Designing a minibinder for ornithine carbamoyltransferase

The target is ornithine carbamoyltransferase: MQHFLTLLEWPKDELMRLIEEAVFLKREHQTGGNRPVLKGKSLGLIFQKPSLRTRVSFEMGMVHLGGYAFYLSPQEIGLGKRESIADVARVVSGYVDGVMARVFEHEHVEQLAKWSSVPIINGLSDYNHPCQAMADVLTIYEEFGKLAGLKVVYIGDSNNVTRSLLFSAAQFGFHLTIASPEGYEIDAESVKKATAAAGQDIATTTNDAVEAVTDADVVYTDTWTSMGQEEEAEKRRQIFPPFQVNQQLLAKAPSHAIVMHCLPAHRGEEITDEVADGPQSRLFPQAHNRLHAQKAILARLLR

The starting binder is: MSEEQALRRYRRFYDYLLEMYRFVERKYKKAAREGNEEKAAFYKRFMNFYAEELREVREEMREKFGV

Co-folded model of the target and the binder:
Amino acid sequence: MQHFLTLLEWPKDELMRLIEEAVFLKREHQTGGNRPVLKGKSLGLIFQKPSLRTRVSFEMGMVHLGGYAFYLSPQEIGLGKRESIADVARVVSGYVDGVMARVFEHEHVEQLAKWSSVPIINGLSDYNHPCQAMADVLTIYEEFGKLAGLKVVYIGDSNNVTRSLLFSAAQFGFHLTIASPEGYEIDAESVKKATAAAGQDIATTTNDAVEAVTDADVVYTDTWTSMGQEEEAEKRRQIFPPFQVNQQLLAKAPSHAIVMHCLPAHRGEEITDEVADGPQSRLFPQAHNRLHAQKAILARLLR
Amino acid sequence: MSEEQALRRYRRFYDYLLEMYRFVERKYKKAAREGNEEKAAFYKRFMNFYAEELREVREEMREKFGV
Repeated sequence: MQHFLTLLEWPKDELMRLIEEAVFLKREHQTGGNRPVLKGKSLGLIFQKPSLRTRVSFEMGMVHLGGYAFYLSPQEIGLGKRESIADVARVVSGYVDGVMARVFEHEHVEQLAKWSSVPIINGLSDYNHPCQAMADVLTIYEEFGKLAGLKVVYIGDSNNVTRSLLFSAAQFGFHLTIASPEGYEIDAESVKKATAAAGQDIATTTNDAVEAVTDADVVYTDTWTSMGQEEEAEKRRQIFPPFQVNQQLLAKAPSHAIVMHCLPAHRGEEITDEVADGPQSRLFPQAHNRLHAQKAILARLLR
Repeated sequence: MSEEQALRRYRRFYDYLLEMYRFVERKYKKAAREGNEEKAAFYKRFMNFYAEELREVREEMREKFGV
């Protein structure tokens, strides 16, 4: 059974084929609609915490492909609390053709996959965000016509999005520079895993945002305060301002550089209005590409 | 998953790829008849993509299941 839990578990050539199919499915939709290749197929949507963009993009992805999606609220499921994950997986996989799960702990999606008789898609976990990564890669690929050899710079606090970009670098052959304040760097274990998967060094860490963007093709940022860190917000507002993606920082990058953010954006914090709405911004095409990248995953796993 | 179940999933995936190839081929032929070079090139690219996918799946089925 093939699942979509993390990018490092997939062959590099298969991930590239998913990106190529996403290009096709996007164009097909824009020129008359997708073929209903998932007619009669159903996707269960398990959420431990609600997310509008994830829910809507998977629901509409199934609609575009002629299938159905079913929301399973946190209250109804109680994953890992009132009913074991193994039992939930075995029951629900008898009802649907696939499951997308957005979980807190990555182990929960791993356990769903272990016991499921249908494909499991990681919609987000504390470890990584592989569906976001595929949308990011699709956006970069559309802009530059290639992936290998590009220079991607992530600026901000290291989180599960950063880890997914790191795994993308390993699997698609671009270089990732991670620019973070001292004490906010990506963990060494993740870098080691990505390096082993790539078979070469593909990541650089730095505490200097200006140096980081000098040769960038992509400048990528995210919230300084992730969910569950709200009590640190004032401390972070003192530490992170040198890492704001603003016009002054962007002026240090090549003129061809694009700006990306996985959203929601906290304008005036990690990114300014001027940059977020500026000509180098790809924030909204990037968000729309969640739908198209996820359609390729759905078509491959649920057919 | 049993070997029989695994083979059935490979066969379904092959049928999906074949359906997509045939669809893209029809679009290519239409674009070529209309003289729309951009559309024809796009659909030709994806005819080649799905043809390659079909070869890979067939090879994998032969290696894993002897068919």

All structures and outcomes here are computed predictions, and nothing was measured.

1. What does E38S do to the starting binder, which is our current lead? E38, on the binder's second helix, forms a salt bridge with target R27. The substitution is expected to reduce affinity. Serine keeps no steady contact with the target, probably because it has neither the reach nor the charge to pair with the arginine.

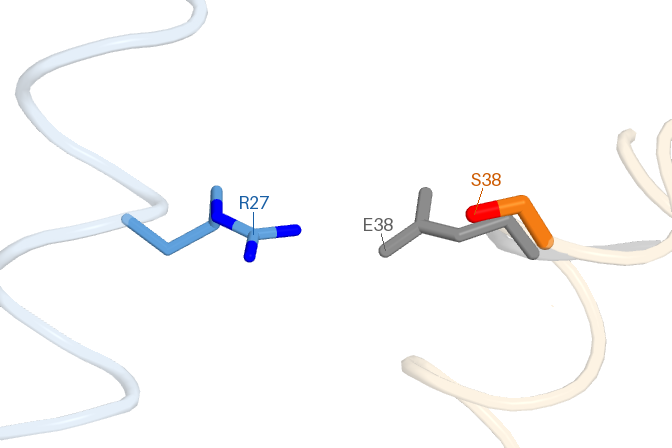
E38S beside target R27, with the old side chain gray, the new one orange and target residues blue. The close-ups each come from a single predicted structure, whose polar contacts are dashed; the text follows the consensus of the predictions, so the two can differ.

2. How does F42D fare, one turn along that helix? The binder's F42 rests against target F24 and R27. The predicted effect is strongly negative, and the candidate has no reliable docked position. Aspartate might seem a partner for R27, but it likely cannot replace the broad nonpolar surface that the ring offers F24.

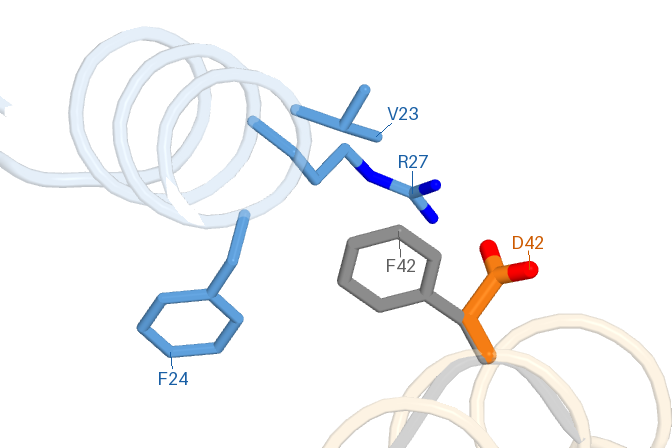
F42D on the lead's pose, with target V23, F24 and R27.

3. What follows from F49E? F49, also on the second helix, lies against target R17, E20 and E21. This candidate is expected to reduce affinity sharply, and its placement on the target becomes uncertain. A plausible reason is that it removes the ring's packing while bringing a negative charge close to the target's glutamates.

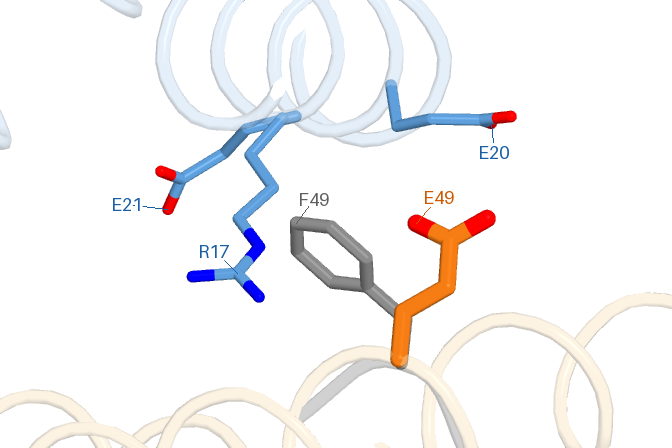
F49E on the lead's pose, with target R17, E20 and E21.

4. And Y50L, next door? The binder's Y50 both packs against target E21 and hydrogen-bonds to it. Predicted affinity falls steeply, with no dependable binding arrangement. Leucine has no hydroxyl to offer the glutamate and a different shape from the ring, and either loss could be responsible.

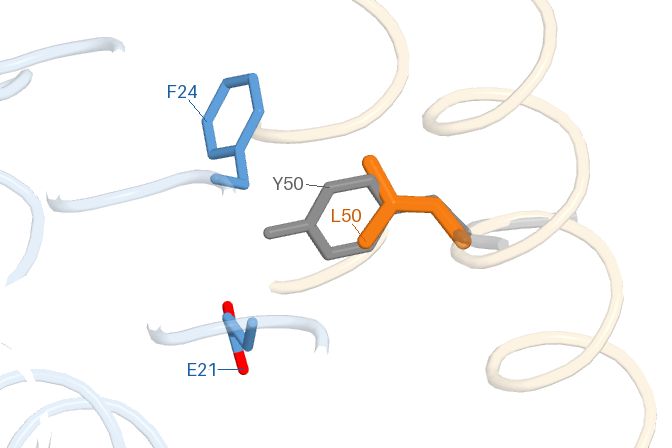
Y50L on the lead's pose, with target E21 and F24.

5. What happens with F42E, which puts a longer acid in place of the binder ring touching target F24 and R27? The predicted effect is strongly negative, and the complex is again poorly defined. Extra reach does not rescue a carboxylate here, which suggests that packing matters more than a possible charge pair with R27.

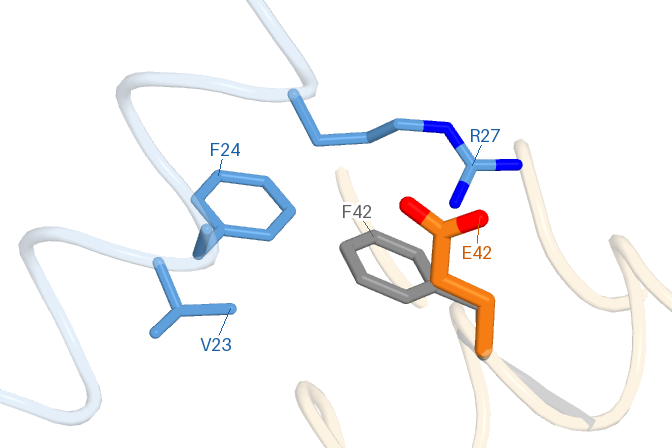
F42E on the lead's pose, with target V23, F24 and R27.

6. How does E53F compare? E53, on the binder's second helix, packs against target R17 and forms salt bridges with R17 and R300. Predicted affinity is essentially unchanged, so the current lead stays. The ring still lies against R17, but the salt bridges go, and binder Y16 loses its contacts with target E21 and A299. Packing on the arginine may offset these losses, though the contacts alone do not explain the tie.

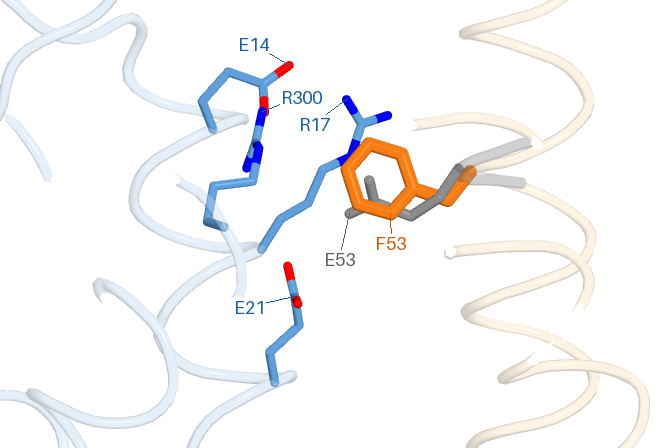
E53F with target E14, R17, E21 and R300.

7. What about F42M, a flexible, nonpolar side chain where the binder's phenylalanine meets target F24 and R27? It is expected to reduce affinity greatly, and no convincing docked structure emerges. Taken with the aspartate and glutamate candidates, this suggests that charge was not the whole problem. The position seems to need the flat, rigid ring itself.

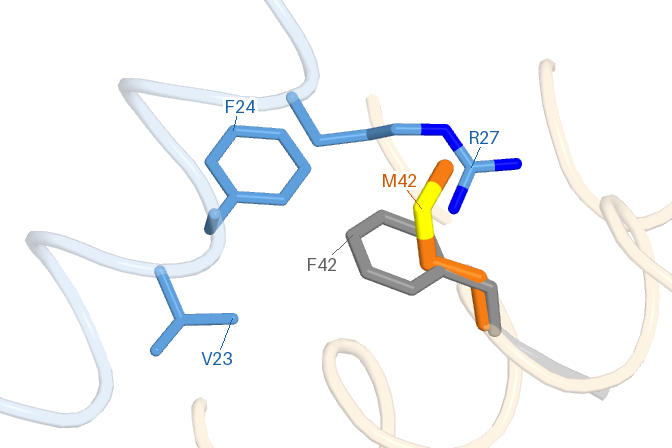
F42M on the lead's pose, with target V23, F24 and R27.

8. What does R9Q do on the binder's first helix? R9 packs against target M1 and hydrogen-bonds to the backbone of L301. Its own backbone bonds to target R303, whose positive charge lies close to its own. The predicted effect is negative. Glutamine only grazes M1 and R303, so the lost packing and hydrogen bonds apparently outweigh any relief from repulsion.

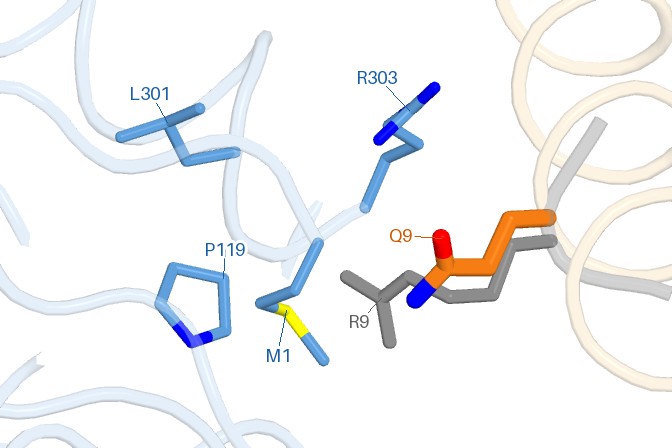
R9Q with target M1, P119, L301 and R303.

9. What comes of adding a hydroxyl with F23Y? The binder's F23, on the first helix, sits against target F24 and R35. This substitution is expected to enhance affinity, and the candidate becomes the current lead. Tyrosine keeps those contacts and also reaches target E28, although binder Y16 slips away from target A299. The gain probably comes from preserving the ring while placing a hydrogen-bond donor near an acid.

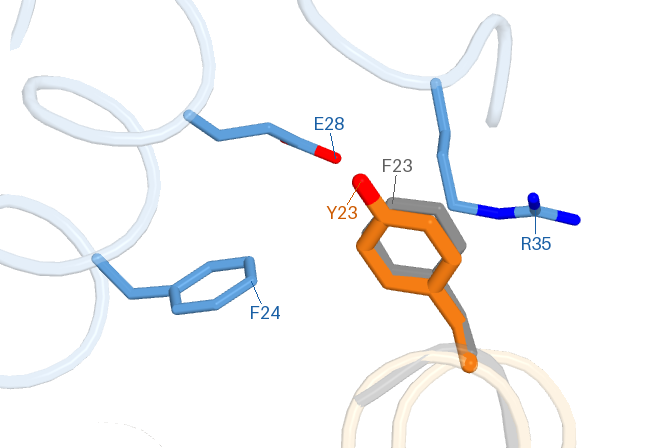
F23Y with target F24, E28 and R35.

10. How does the current lead respond to R9E? In this design, binder R9 packs against target M1. The predicted effect of reversing the charge is strongly negative. Glutamate makes no lasting contact with the target. Losing the arginine's long packing surface may contribute, but that contact hardly explains so large a drop.

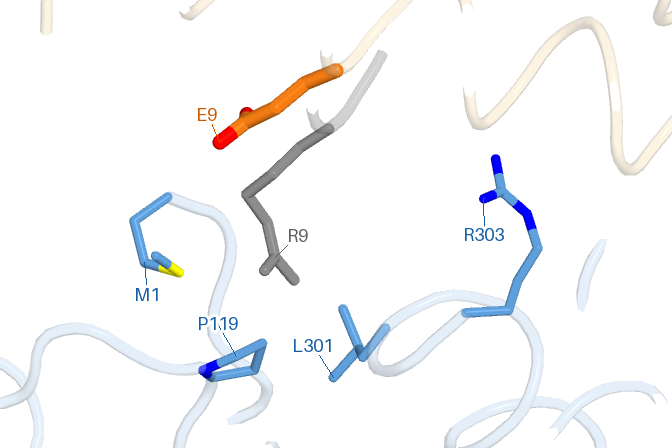
R9E with target M1, P119, L301 and R303.

11. What is the effect of E19F? E19, on the binder's first helix, forms a salt bridge with R35 in a target loop. The predicted effect is positive, so E19F joins F23Y in the current lead. The ring packs against target R35 and V37. Binder M20 now touches R35 too, while binder R26 no longer sits near that like charge. Arginine has a flat head and a nonpolar stem, and covering these along with V37 seems worth more than the salt bridge.

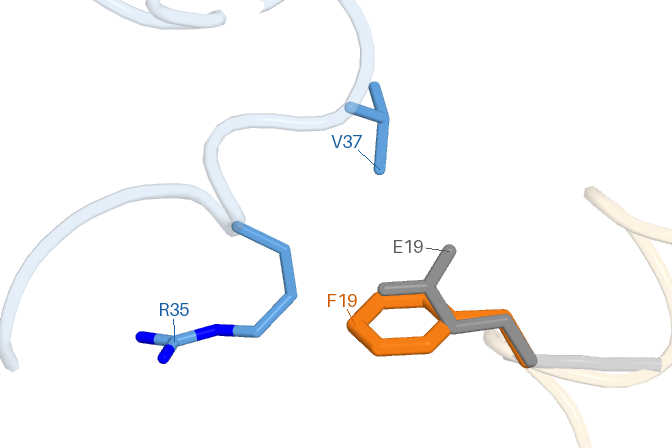
E19F with target R35 and V37.

12. What does M20Y bring to the neighboring position? Binder M20 touches target F24 and R35. Affinity is expected to stay about the same, and the substitution is not kept. Tyrosine extends the packing to target L25, E28 and V37 and hydrogen-bonds to E28. However, binder Y23 loses its packing and hydrogen bond with E28, and binder Y43 loses touch with target F24. The larger residue appears to gain its contacts at its neighbors' expense.

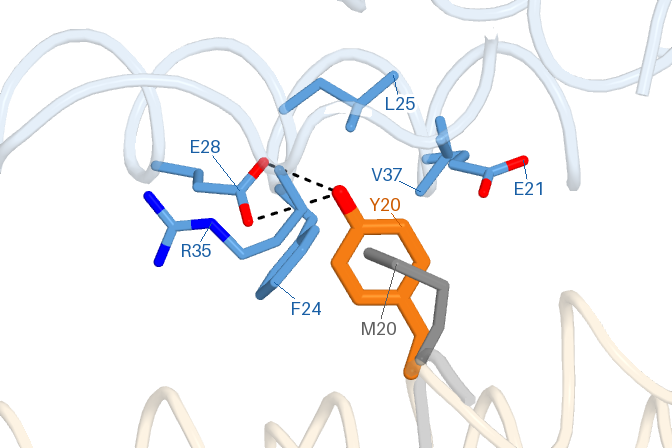
M20Y with target E21, F24, L25, E28, R35 and V37.

13. How does R9E play out now that F19 is in place? Binder R9 here donates a hydrogen bond to the backbone of target S117. The candidate is expected to reduce affinity severely. Glutamate merely brushes target M1, and its carboxylate cannot donate such a bond, which may account for part of the loss.

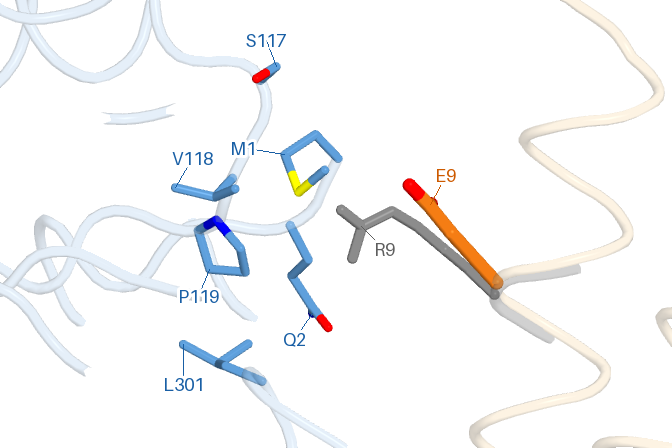
R9E with target M1, Q2, S117, V118, P119 and L301.

14. What results from F13D? F13, on the binder's first helix, packs against target R300 and R303. The substitution is expected to enhance affinity and is carried into the current lead. Aspartate forms a salt bridge with R303, and binder R12 is no longer near the like-charged target K41. Binder M20 loses its contact with target R35, and binder E53 its salt bridge to target R300. An acid probably suits this positive patch better than a ring does.

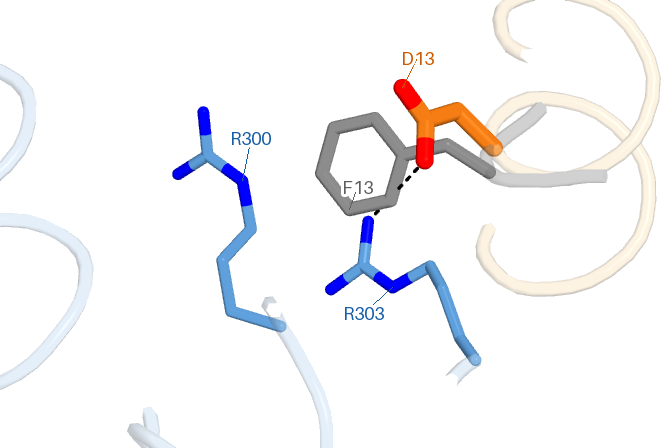
F13D with target R300 and R303.

15. What does R9E do alongside D13? Binder R9 now makes only a glancing contact with target Q2. The predicted effect is neutral, and the current lead keeps its arginine. Glutamate just skims target M1. Replacing R9 seems costly only when it is engaged with the target, a reminder that a substitution's effect depends on the design around it.

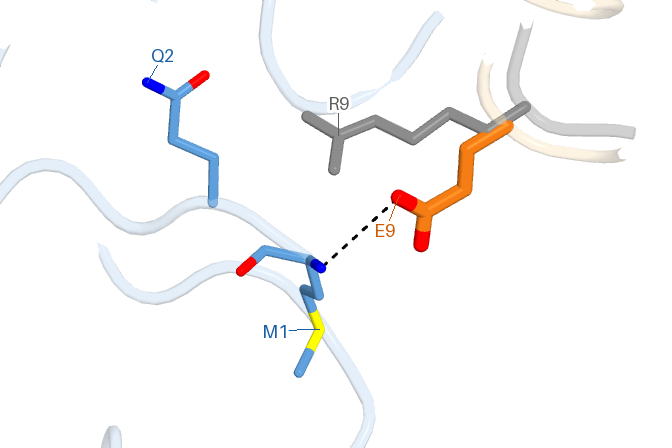
R9E with target M1 and Q2.

16. What happens with Y16Q? Y16, on the binder's first helix, hydrogen-bonds to target E21 and packs against E21, V37 and R303. The predicted effect is strongly negative, and the binder can no longer be placed with confidence. Glutamine can donate a hydrogen bond, but it likely lacks the reach and broad surface to span these residues.

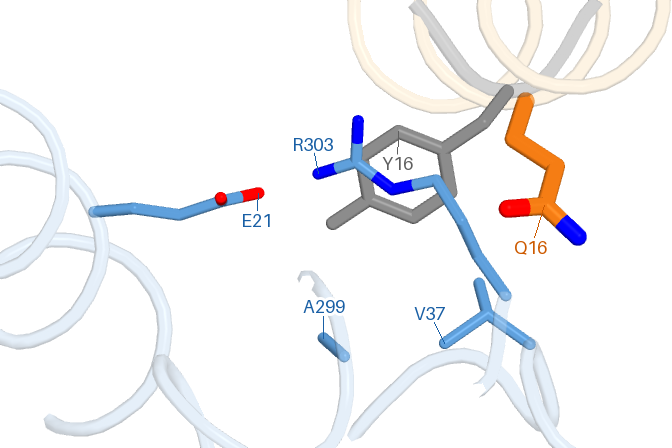
Y16Q on the lead's pose, with target E21, V37, A299 and R303.

The best design carries F13D+E19F+F23Y. It has a confidently modelled interface and is expected to bind much better than the starting binder.

Its sequence is: MSEEQALRRYRRDYDYLLFMYRYVERKYKKAAREGNEEKAAFYKRFMNFYAEELREVREEMREKFGV

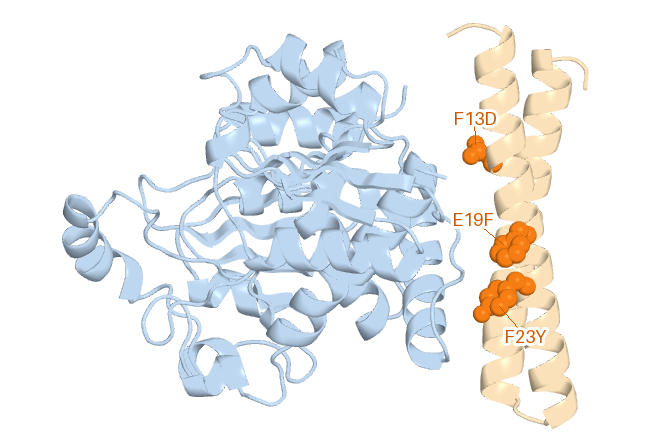
The final complex, with the target pale blue, the binder pale orange and side chains that differ from the start as orange spheres.

The predictions favor a binder that covers the target helix running through R17 to E28 with aromatic side chains. Target F24 is surrounded by binder M20, Y23, V24, F42, Y43 and F46, although M20, V24, Y43 and F46 were not shown to be essential. Phenylalanine is favored at binder positions 42 and 49, and tyrosine at 16 and 50, where it hydrogen-bonds to target E21. Toward the target's R35 and V37 loop, the preferences are phenylalanine at 19 and tyrosine at 23, which also hydrogen-bonds to target E28.

Around this core, the predictions favor acids at binder positions 13 and 38, facing target R303 and R27. Binder R45 and E56 also pair with target E20 and R17, but neither was varied. Position 53 tolerates glutamate or phenylalanine, and arginine is the safer choice at 9.

The changes to avoid are acids at binder positions 42 and 49, serine at 38, and the loss of the rings at 16, 42 and 50, even to uncharged residues. Extra bulk at 20 brings no predicted gain, apparently because it displaces contacts the binder already makes.